Substitutions in a nanobody against a DUF6966 domain-containing protein

The target is a DUF6966 domain-containing protein from Gammaproteobacteria.

Target sequence: MELNEAIQSFNKLLSKHGVKGMKLSDVRTASSARTVLSKFGGMGSINDIYICTANGHNIKPEQEAAANAELHELLECIYQHCKDRSK

Starting nanobody, numbered sequentially along the chain: ELQLVESGGGLVQAGGSLTVSCAASGDIVFIIGMGWSRQAPGKERELVAEIGSFGRIKYADTVKGRFTISRDNAKNTLYLQMNSLKPEDTAMYYCAALVFRRGNYHYHWGQGTQVTVSG

Predicted starting complex, target first:
């Protein structure tokens, strides 16, 4: 999956489920790749996003596992591509 | 690779307090939750406390009201404050991290820190 396609899919997934407070911009330069990478800081960072009904998101409990697996797959993809482009 | 290093264990008298720490380093980017488990001699490892996404906290019934889990996100460090300790709390305390990689959830474990509560 191309990096900016993964970013658009990430933003769409969050928007679909009403998750607010995080949106990524397209990456066009090594500098913009480093900006995205800076959001991957470990605990409390972009990896702490969890899509669930308990947080007021537009999702059913039985859908949560699949949505969060998709979220985590997209985040892994975005991280690896940004790491490659930040050089 | 992800490394988890526990510290702060030791010997304490019943009724006393102790804090154990777990420092995470290396491939910390994919950590989605952390927690403490413990294992006493001849017993199975049991969950003590966990802190997951959005800081959601869960405790084993045997420690509720006595133990407090917390994290320092800037240091990637997990803490367990243990109060009103009992001899039954004697165990090796293990830090665990839940990681999502390549479509799968994986637990990563530290080597443990010993807590011994004497009566």
């Amino acid at each position: 999956m191309e990096l900016n396609e993964a970013i658009q899919s990430f933003n769409k997934l969050l928007s679909k489920h009403g998750v607010k407070g995080m949106k990524l911009s397209d990456v066009r330069t090594a500098s913009s790749a480093r900006t995205v990478l800076s959001k991957f800081g470990g605990m409390g960072s972009i990896n702490d996003i969890y899509i669930c009904t308990a947080n007021g998101h537009n999702i059913k409990p039985e859908q949560e596992a699949a949505a969060n697996a998709e979220l985590h797959e997209l985040l892994e993809c975005i991280y690896q591509h940004c790491k490659d482009r930040s050089k | 690779e992800l490394q988890l290093v526990e510290s702060g264990g030791g010997l304490v008298q019943a009724g006393g307090s102790l804090t154990v720490s777990c420092a995470a380093s290396g491939d910390i980017v994919f950590i989605i939750g952390m927690g403490w488990s413990r294992q006493a001699p001849g017993k199975e490892r049991e969950l003590v406390a966990e802190i997951g996404s959005f800081g959601r906290i869960k405790y084993a019934d045997t420690v509720k009201g006595r133990f407090t889990i917390s994290r320092d996100n800037a240091k990637n460090t997990l803490y367990l404050q243990m109060n009103s300790l009992k001899p039954e709390d004697t165990a090796m305390y293990y830090c665990a991290a839940l990681v999502f990689r390549r479509g799968n959830y994986h637990y990563h474990w530290g080597q443990g820190t010993q807590v011994t509560v004497s009566g």

Every judgment of binding here comes from assessing the interface in a predicted structure, so both structures and outcomes are computed rather than measured.

1. The variant combining p.Phe54Tyr and p.Tyr105Val looks like a step backward in predicted binding. In the starting design, which serves as the template, Phe54 in CDR2 rests against target Tyr50 and Asn55, while Tyr105 in CDR3 grazes target Asn68, Ala69 and His72. The variant cannot be placed reliably on the target, so neither the added hydroxyl nor the lost ring can be singled out. The template is unchanged.

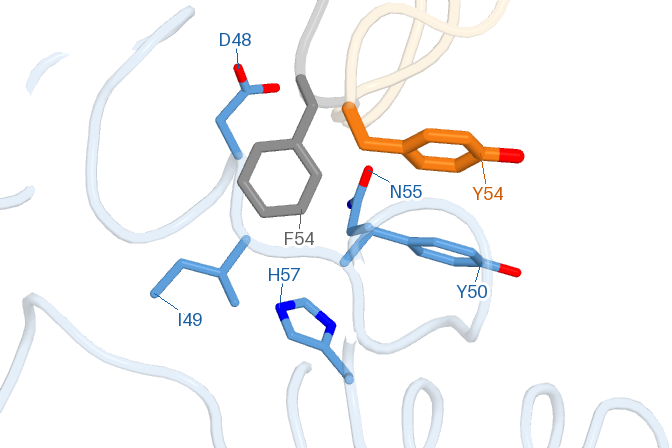
Substitution p.Phe54Tyr near target Tyr50 and Asn55, with the old side chain gray, the new one orange and target residues blue. Only one of the repeated predictions is pictured each time, with dashes for its possible hydrogen bonds; the description keeps to bonds found in a majority of the models.

2. The affinity of the variant with p.Ile28Tyr and p.Phe100Asn is estimated to be far lower than the template's. Binder Ile28 in CDR1 originally lies against target Gly42, and Phe100 in CDR3 covers His72 and Glu73 on a target helix. Crowding at the first site or loss of aromatic packing at the second could be responsible, but there is no dependable model of the new complex. Both substitutions are dropped.

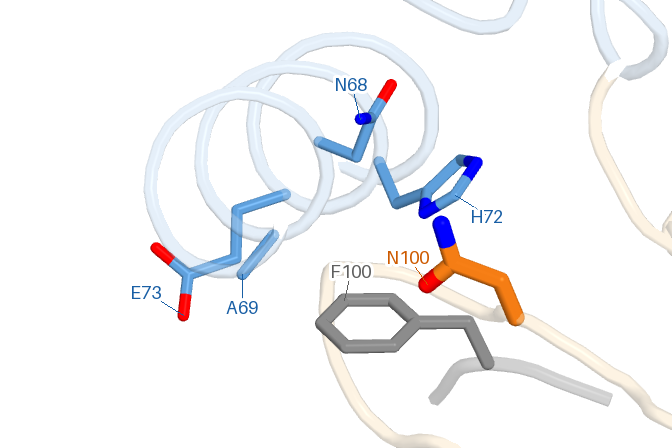
Substitution p.Phe100Asn, laid onto the template's pose, beside target His72 and Glu73.

3. For p.Ile28Gln, predicted binding to the target is lower. The isoleucine meets target Gly42, but the variant's placement is too uncertain to assign the glutamine any contacts. Glycine leaves the backbone accessible, and a nonpolar side chain may cover it more favorably than an amide that must shed water to do so. Ile28 stays.

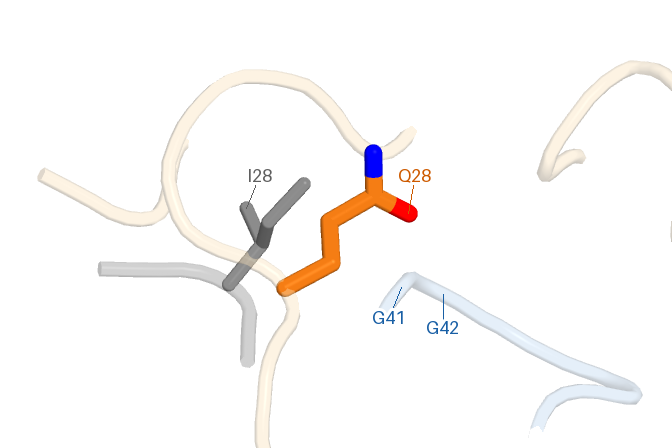
Substitution p.Ile28Gln beside target Gly41 and Gly42.

4. Once p.Gly55Ala is introduced, the modelled interaction with the target strengthens. Neither residue holds a consistent target contact at this CDR2 position, so the contacts do not explain the gain. Alanine allows fewer backbone conformations than glycine and may steady the loop. This variant becomes the template.

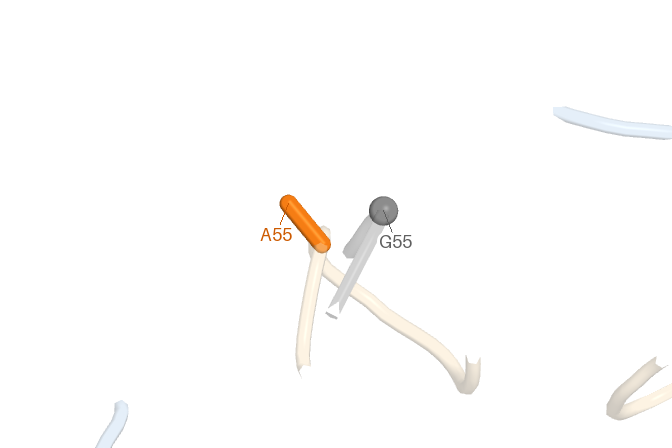
Substitution p.Gly55Ala, with no target residue near enough to be drawn.

5. The p.Gly52Lys substitution greatly enhances predicted affinity. Where glycine has no lasting contact, the lysine in CDR2 lies against target Tyr50, plausibly because its long methylene chain suits an aromatic surface. Binder Arg56 also gains packing against target Cys52, a backbone hydrogen bond to target Asn55 and a salt bridge with target Glu64. This wider engagement appears to outweigh the loss of the backbone bond from binder Ile31 to target Asn47 and of the contact between binder Asn73 and target Gly44. Lys52 is carried forward.

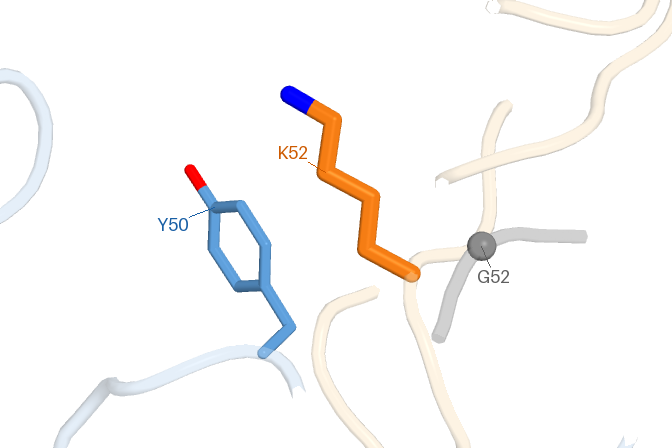
Substitution p.Gly52Lys beside target Tyr50.

6. Following p.Phe54Pro and p.Arg56Asn, computed binding is reduced. Pro54 only brushes target Asp48, whereas Phe54 rests on target Asn55. Asn56 keeps none of the arginine's contacts with target Tyr50, Cys52, Asn55 and Glu64, and binder Ala55 loses its backbone bond to target Asn55. Asparagine may be too short and proline may distort CDR2, but their effects cannot be separated. Neither is kept.

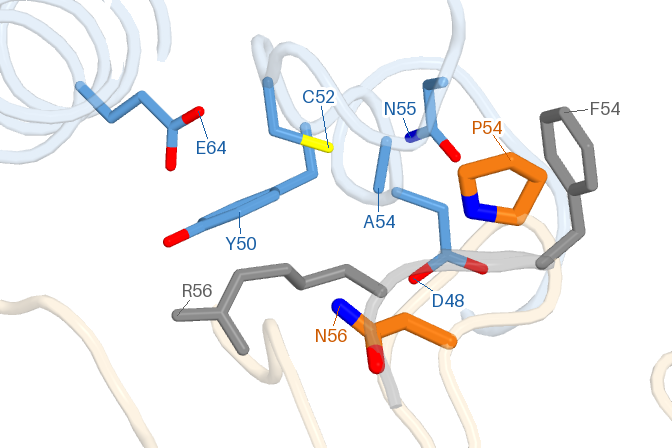
Substitutions p.Arg56Asn and p.Phe54Pro among target Asp48, Tyr50, Cys52, Asn55 and Glu64.

7. The p.Phe54Ala variant looks level with the template in predicted binding. Packing against target Asn55 dwindles to a light touch, and binder Arg56 loses its backbone bond to the same residue. The ring therefore seems to contribute little in this setting. With no gain from the change, the template retains Phe54.

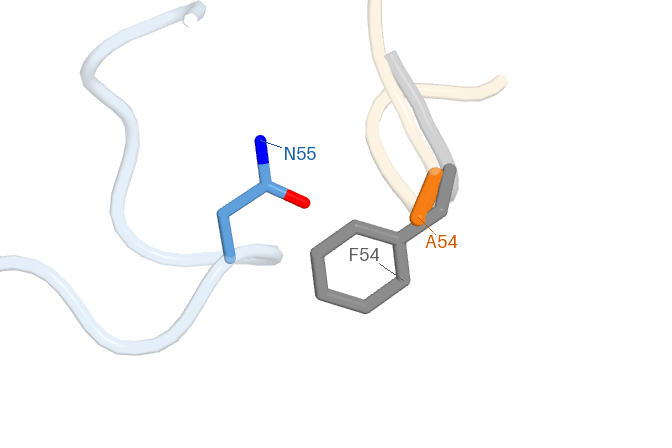
Substitution p.Phe54Ala beside target Asn55.

8. The p.Ile31Val variant's affinity is estimated to be close to the template's. Both of these branched residues in CDR1 only skim target Asn47, so the extra carbon of isoleucine probably does little at the interface. The substitution is not adopted here.

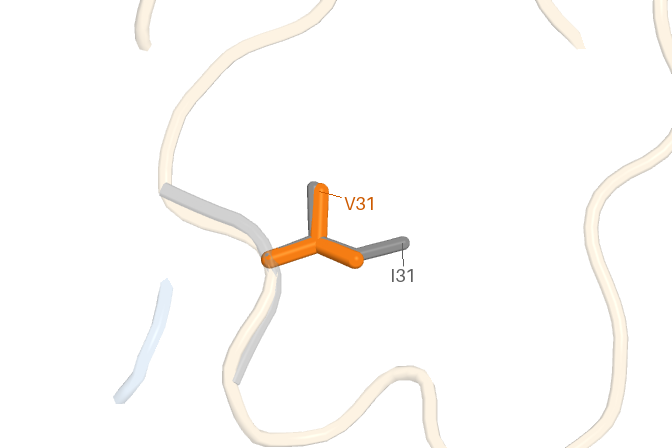
Substitution p.Ile31Val, with no target residue close enough to appear.

9. For p.Val29Ala, p.Ile31Val and p.Ile32Thr together, predicted binding is higher. Within CDR1, Ala29 keeps target Tyr79 but gives up Phe40, Val31 forms a backbone hydrogen bond to target Asn47, and Thr32 preserves the packing against target His72. Binder Ile28 now also reaches target Gly41 and binder Lys52 gains a backbone bond to target Asn55, while binder Ser53 loses its bond to the backbone of target Asp48. Smaller side chains may let CDR1 settle more snugly, although no single substitution can be credited, and p.Ile31Val alone is neutral. All three enter the template.

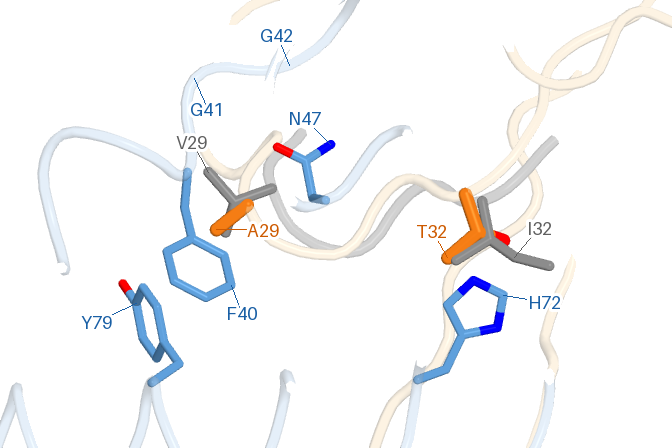
Substitutions p.Val29Ala and p.Ile32Thr with target Phe40, Asn47, His72 and Tyr79.

10. Once p.Ser53Arg is introduced, the predicted interaction weakens sharply. The serine in CDR2 sits in glancing contact with target Asp48, Tyr50 and Asn55, and no trustworthy arrangement of the complex emerges with arginine. Although the nearby aspartate might seem to invite a positive charge, the likelier reading is that so long a side chain lacks room. Ser53 remains.

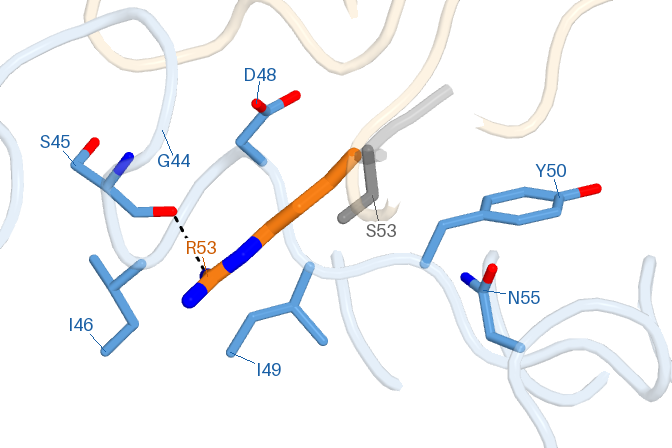
Substitution p.Ser53Arg near target Asp48, Tyr50 and Asn55.

11. The p.Arg102Gly substitution is neutral with respect to predicted affinity. This CDR3 position hydrogen-bonds to target Glu76 through its backbone, which glycine can also do. Binder Arg101 loses its salt bridge to that glutamate while binder Phe100 gains packing against it, so the two changes may offset each other or both be minor. The template is unchanged.

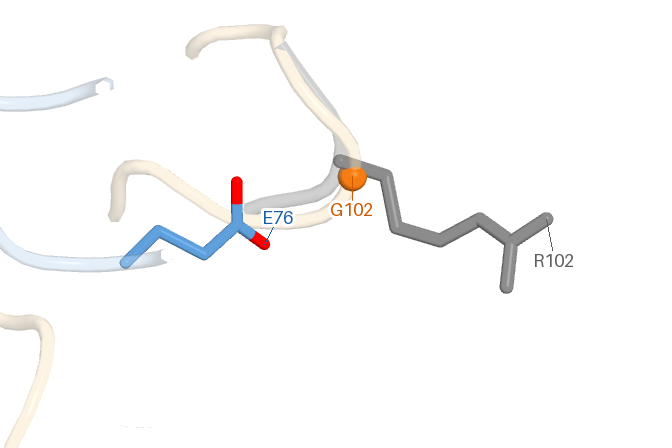
Substitution p.Arg102Gly beside target Glu76.

12. Following p.Val31Ile, modelled binding is essentially unaltered. The backbone bond to target Asn47 survives the reversion, and binder Phe100 adds contact with target Glu76. This suggests that the gain in variant 9 depends on position 29, position 32 or both, rather than on valine. Val31 nevertheless stays.

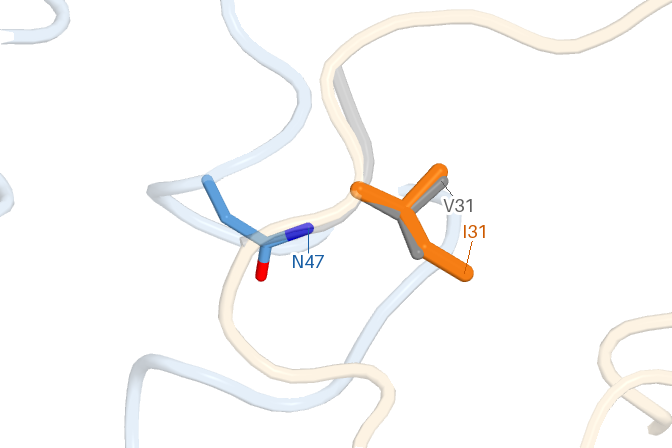
Substitution p.Val31Ile beside target Asn47.

13. The p.Val31Asn variant looks neither better nor worse in the prediction. Its backbone still bonds to target Asn47, as expected of a contact that needs no particular side chain. Binder Ile28 gains its own backbone bond to that asparagine, and binder Arg56 loses the salt bridge with target Glu64, without an evident net effect. The template keeps valine.

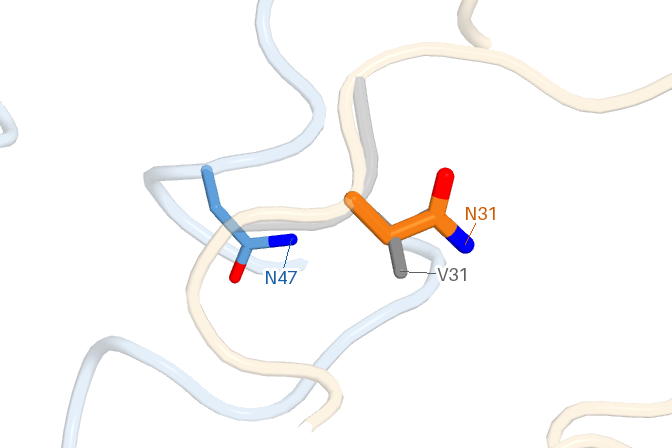
Substitution p.Val31Asn beside target Asn47.

14. With p.Ala29Val, p.Lys52Phe and p.Ala55Gly, affinity is estimated to be lower than the template's. Val29 regains target Phe40, but binder Ile28 loses target Gly41. Phe52 still meets target Tyr50 but lacks the backbone bond to target Asn55, and Gly55 keeps its own backbone bond to that residue while losing the packing. The return to glycine undoes an earlier gain and may contribute, though the three effects are not isolated. None is retained.

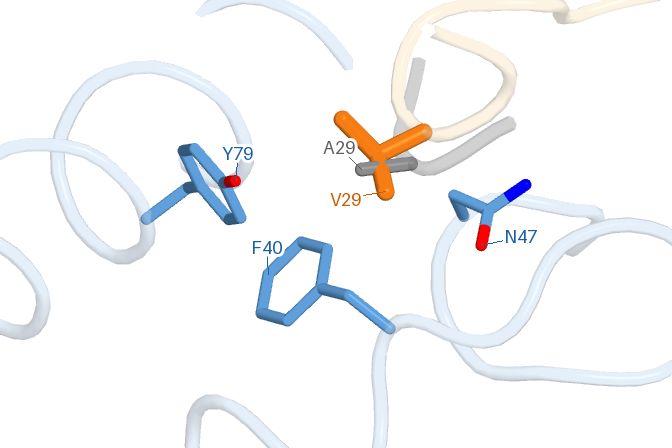
Substitution p.Ala29Val with target Phe40, Asn47 and Tyr79.

15. For p.Val31Glu, p.Arg56Leu and p.Arg102Tyr, predicted binding is far lower. Glu31 keeps the backbone bond to target Asn47 but brings a negative charge close to target Asp48. Leu56 retains only target Tyr50 among the arginine's partners, while Tyr102 preserves the backbone bond to target Glu76. Target Asn55 also loses its bonds with binder Lys52 and Ala55 and its packing with binder Phe54, though it gains a bond with binder Ser53. Charge repulsion and a loosened CDR2 are both plausible causes. The variant is set aside.

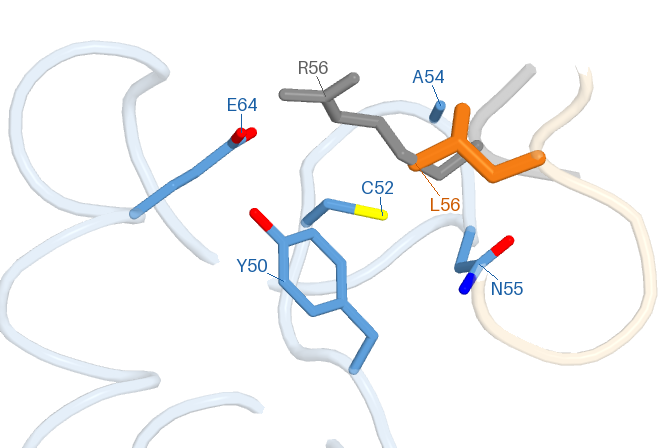
Substitution p.Arg56Leu with target Tyr50, Cys52, Asn55 and Glu64.

16. Once p.Thr32Val, p.Ser53Gly and p.Arg56Phe are introduced, the computed interaction persists at about the same strength. Val32 still rests on target His72, and Gly53 remains only lightly engaged. Phe56 cannot form the salt bridge, but it covers target Tyr50, Cys52 and Ala54 and keeps the backbone bond to target Asn55. That asparagine loses packing from binder Phe54 and Ala55 and gains a backbone bond from the former. Broad packing at position 56 may thus stand in for charge, although the accompanying substitutions leave this uncertain. The template stands.

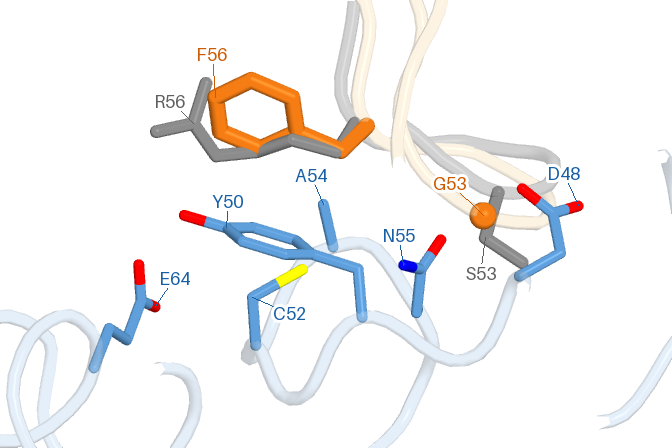
Substitutions p.Arg56Phe and p.Ser53Gly with target Asp48, Tyr50, Cys52, Ala54 and Asn55.

17. The p.Ile28Leu and p.Arg102Gly substitutions together enhance predicted affinity. Leu28 stays against target Gly42, leaves Gly41 and adds a backbone bond to target Asn47, while binder Lys52 loses its backbone bond to target Asn55. Around target Glu76, binder Gly102 keeps its backbone bond, Phe100 gains packing and Arg101 loses its salt bridge, just as in variant 11. Because p.Arg102Gly alone is neutral on this template, the gain probably comes from leucine or from the pairing. The new bond also appears in the neutral variant 13, so leucine's shape may matter too. Both substitutions are carried forward.

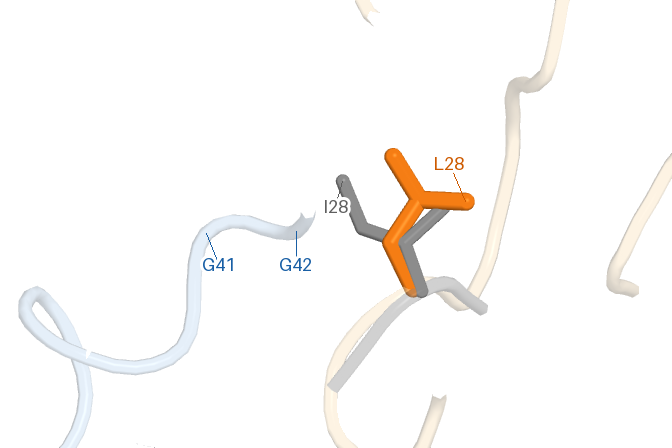
Substitution p.Ile28Leu beside target Gly41 and Gly42.

18. Following p.Phe54Ala on the new template, predicted binding is much the same. The ring now only grazes target Asn55, and alanine does likewise, which again suggests a dispensable side chain. Phe54 is left in place.

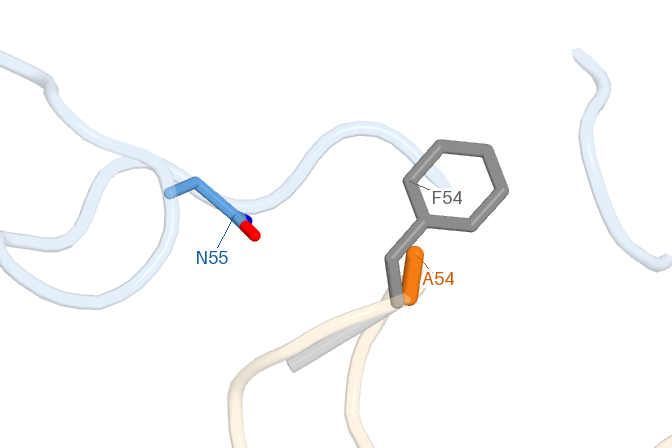
Substitution p.Phe54Ala next to target Asn55.

19. The p.Phe54Asn variant looks like an even trade in predicted affinity. Like the ring it replaces, the asparagine makes only marginal contact with target Asn55, and its amide finds no hydrogen-bond partner on the target. The template is unchanged.

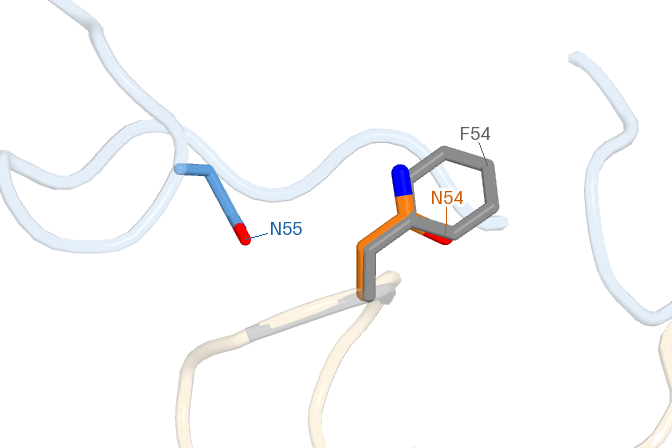
Substitution p.Phe54Asn next to target Asn55.

The best design overall is variant 17, which carries p.Ile28Leu, p.Val29Ala, p.Ile31Val, p.Ile32Thr, p.Gly52Lys, p.Gly55Ala and p.Arg102Gly. Its interface is modelled with confidence, and its predicted binding is far better than that of the starting nanobody.

Final sequence: ELQLVESGGGLVQAGGSLTVSCAASGDLAFVTGMGWSRQAPGKERELVAEIKSFARIKYADTVKGRFTISRDNAKNTLYLQMNSLKPEDTAMYYCAALVFRGGNYHYHWGQGTQVTVSG

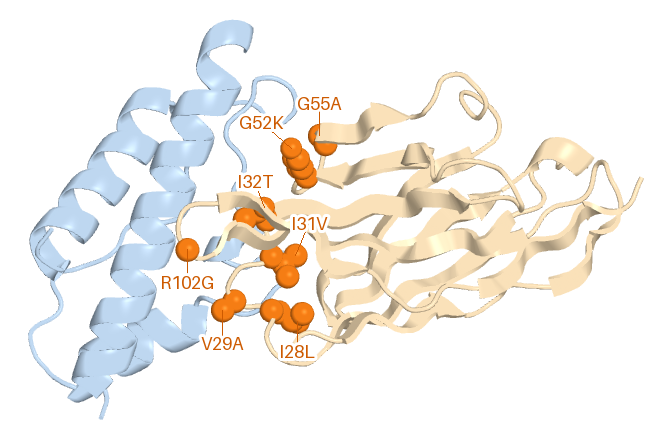
The whole final complex, with the target pale blue, the binder pale orange and side chains that differ from the start shown as orange spheres.

The predictions favor a binder that engages this target with all three CDRs and part of the framework. In CDR1, they favor nonpolar Leu28 against target Gly42, with compact residues at 29 and 32: in the final model, Ala29 meets target Phe40 and Tyr79, and Thr32 meets target His72. In CDR2, the clearest preferences are lysine over glycine at 52, against target Tyr50, and alanine over glycine at 55. Position 56 appears to need a large side chain that spans target Tyr50 and Cys52, such as arginine or possibly phenylalanine.

In CDR3, the predictions support keeping aromatic Phe100 and Tyr105 against target His72, although each is replaced only alongside another substitution. Binder Phe30 lies on target Glu76 and Tyr79. Binder Met34 and framework Arg71, Asn73 and Asn76 gather around target Met43, with Arg71 also pairing with target Asp48. These contacts of Phe30, Met34 and the framework persist, but their importance is untested.

Binder positions 31 and 102 bond through the backbone and allow some variety, and position 54 accepts alanine or asparagine. The predictions disfavor arginine at 53 and glutamine at 28. On the less certain evidence of combined substitutions, they also disfavor tyrosine at 28, asparagine or leucine at 56, and a negative charge at 31 beside target Asp48.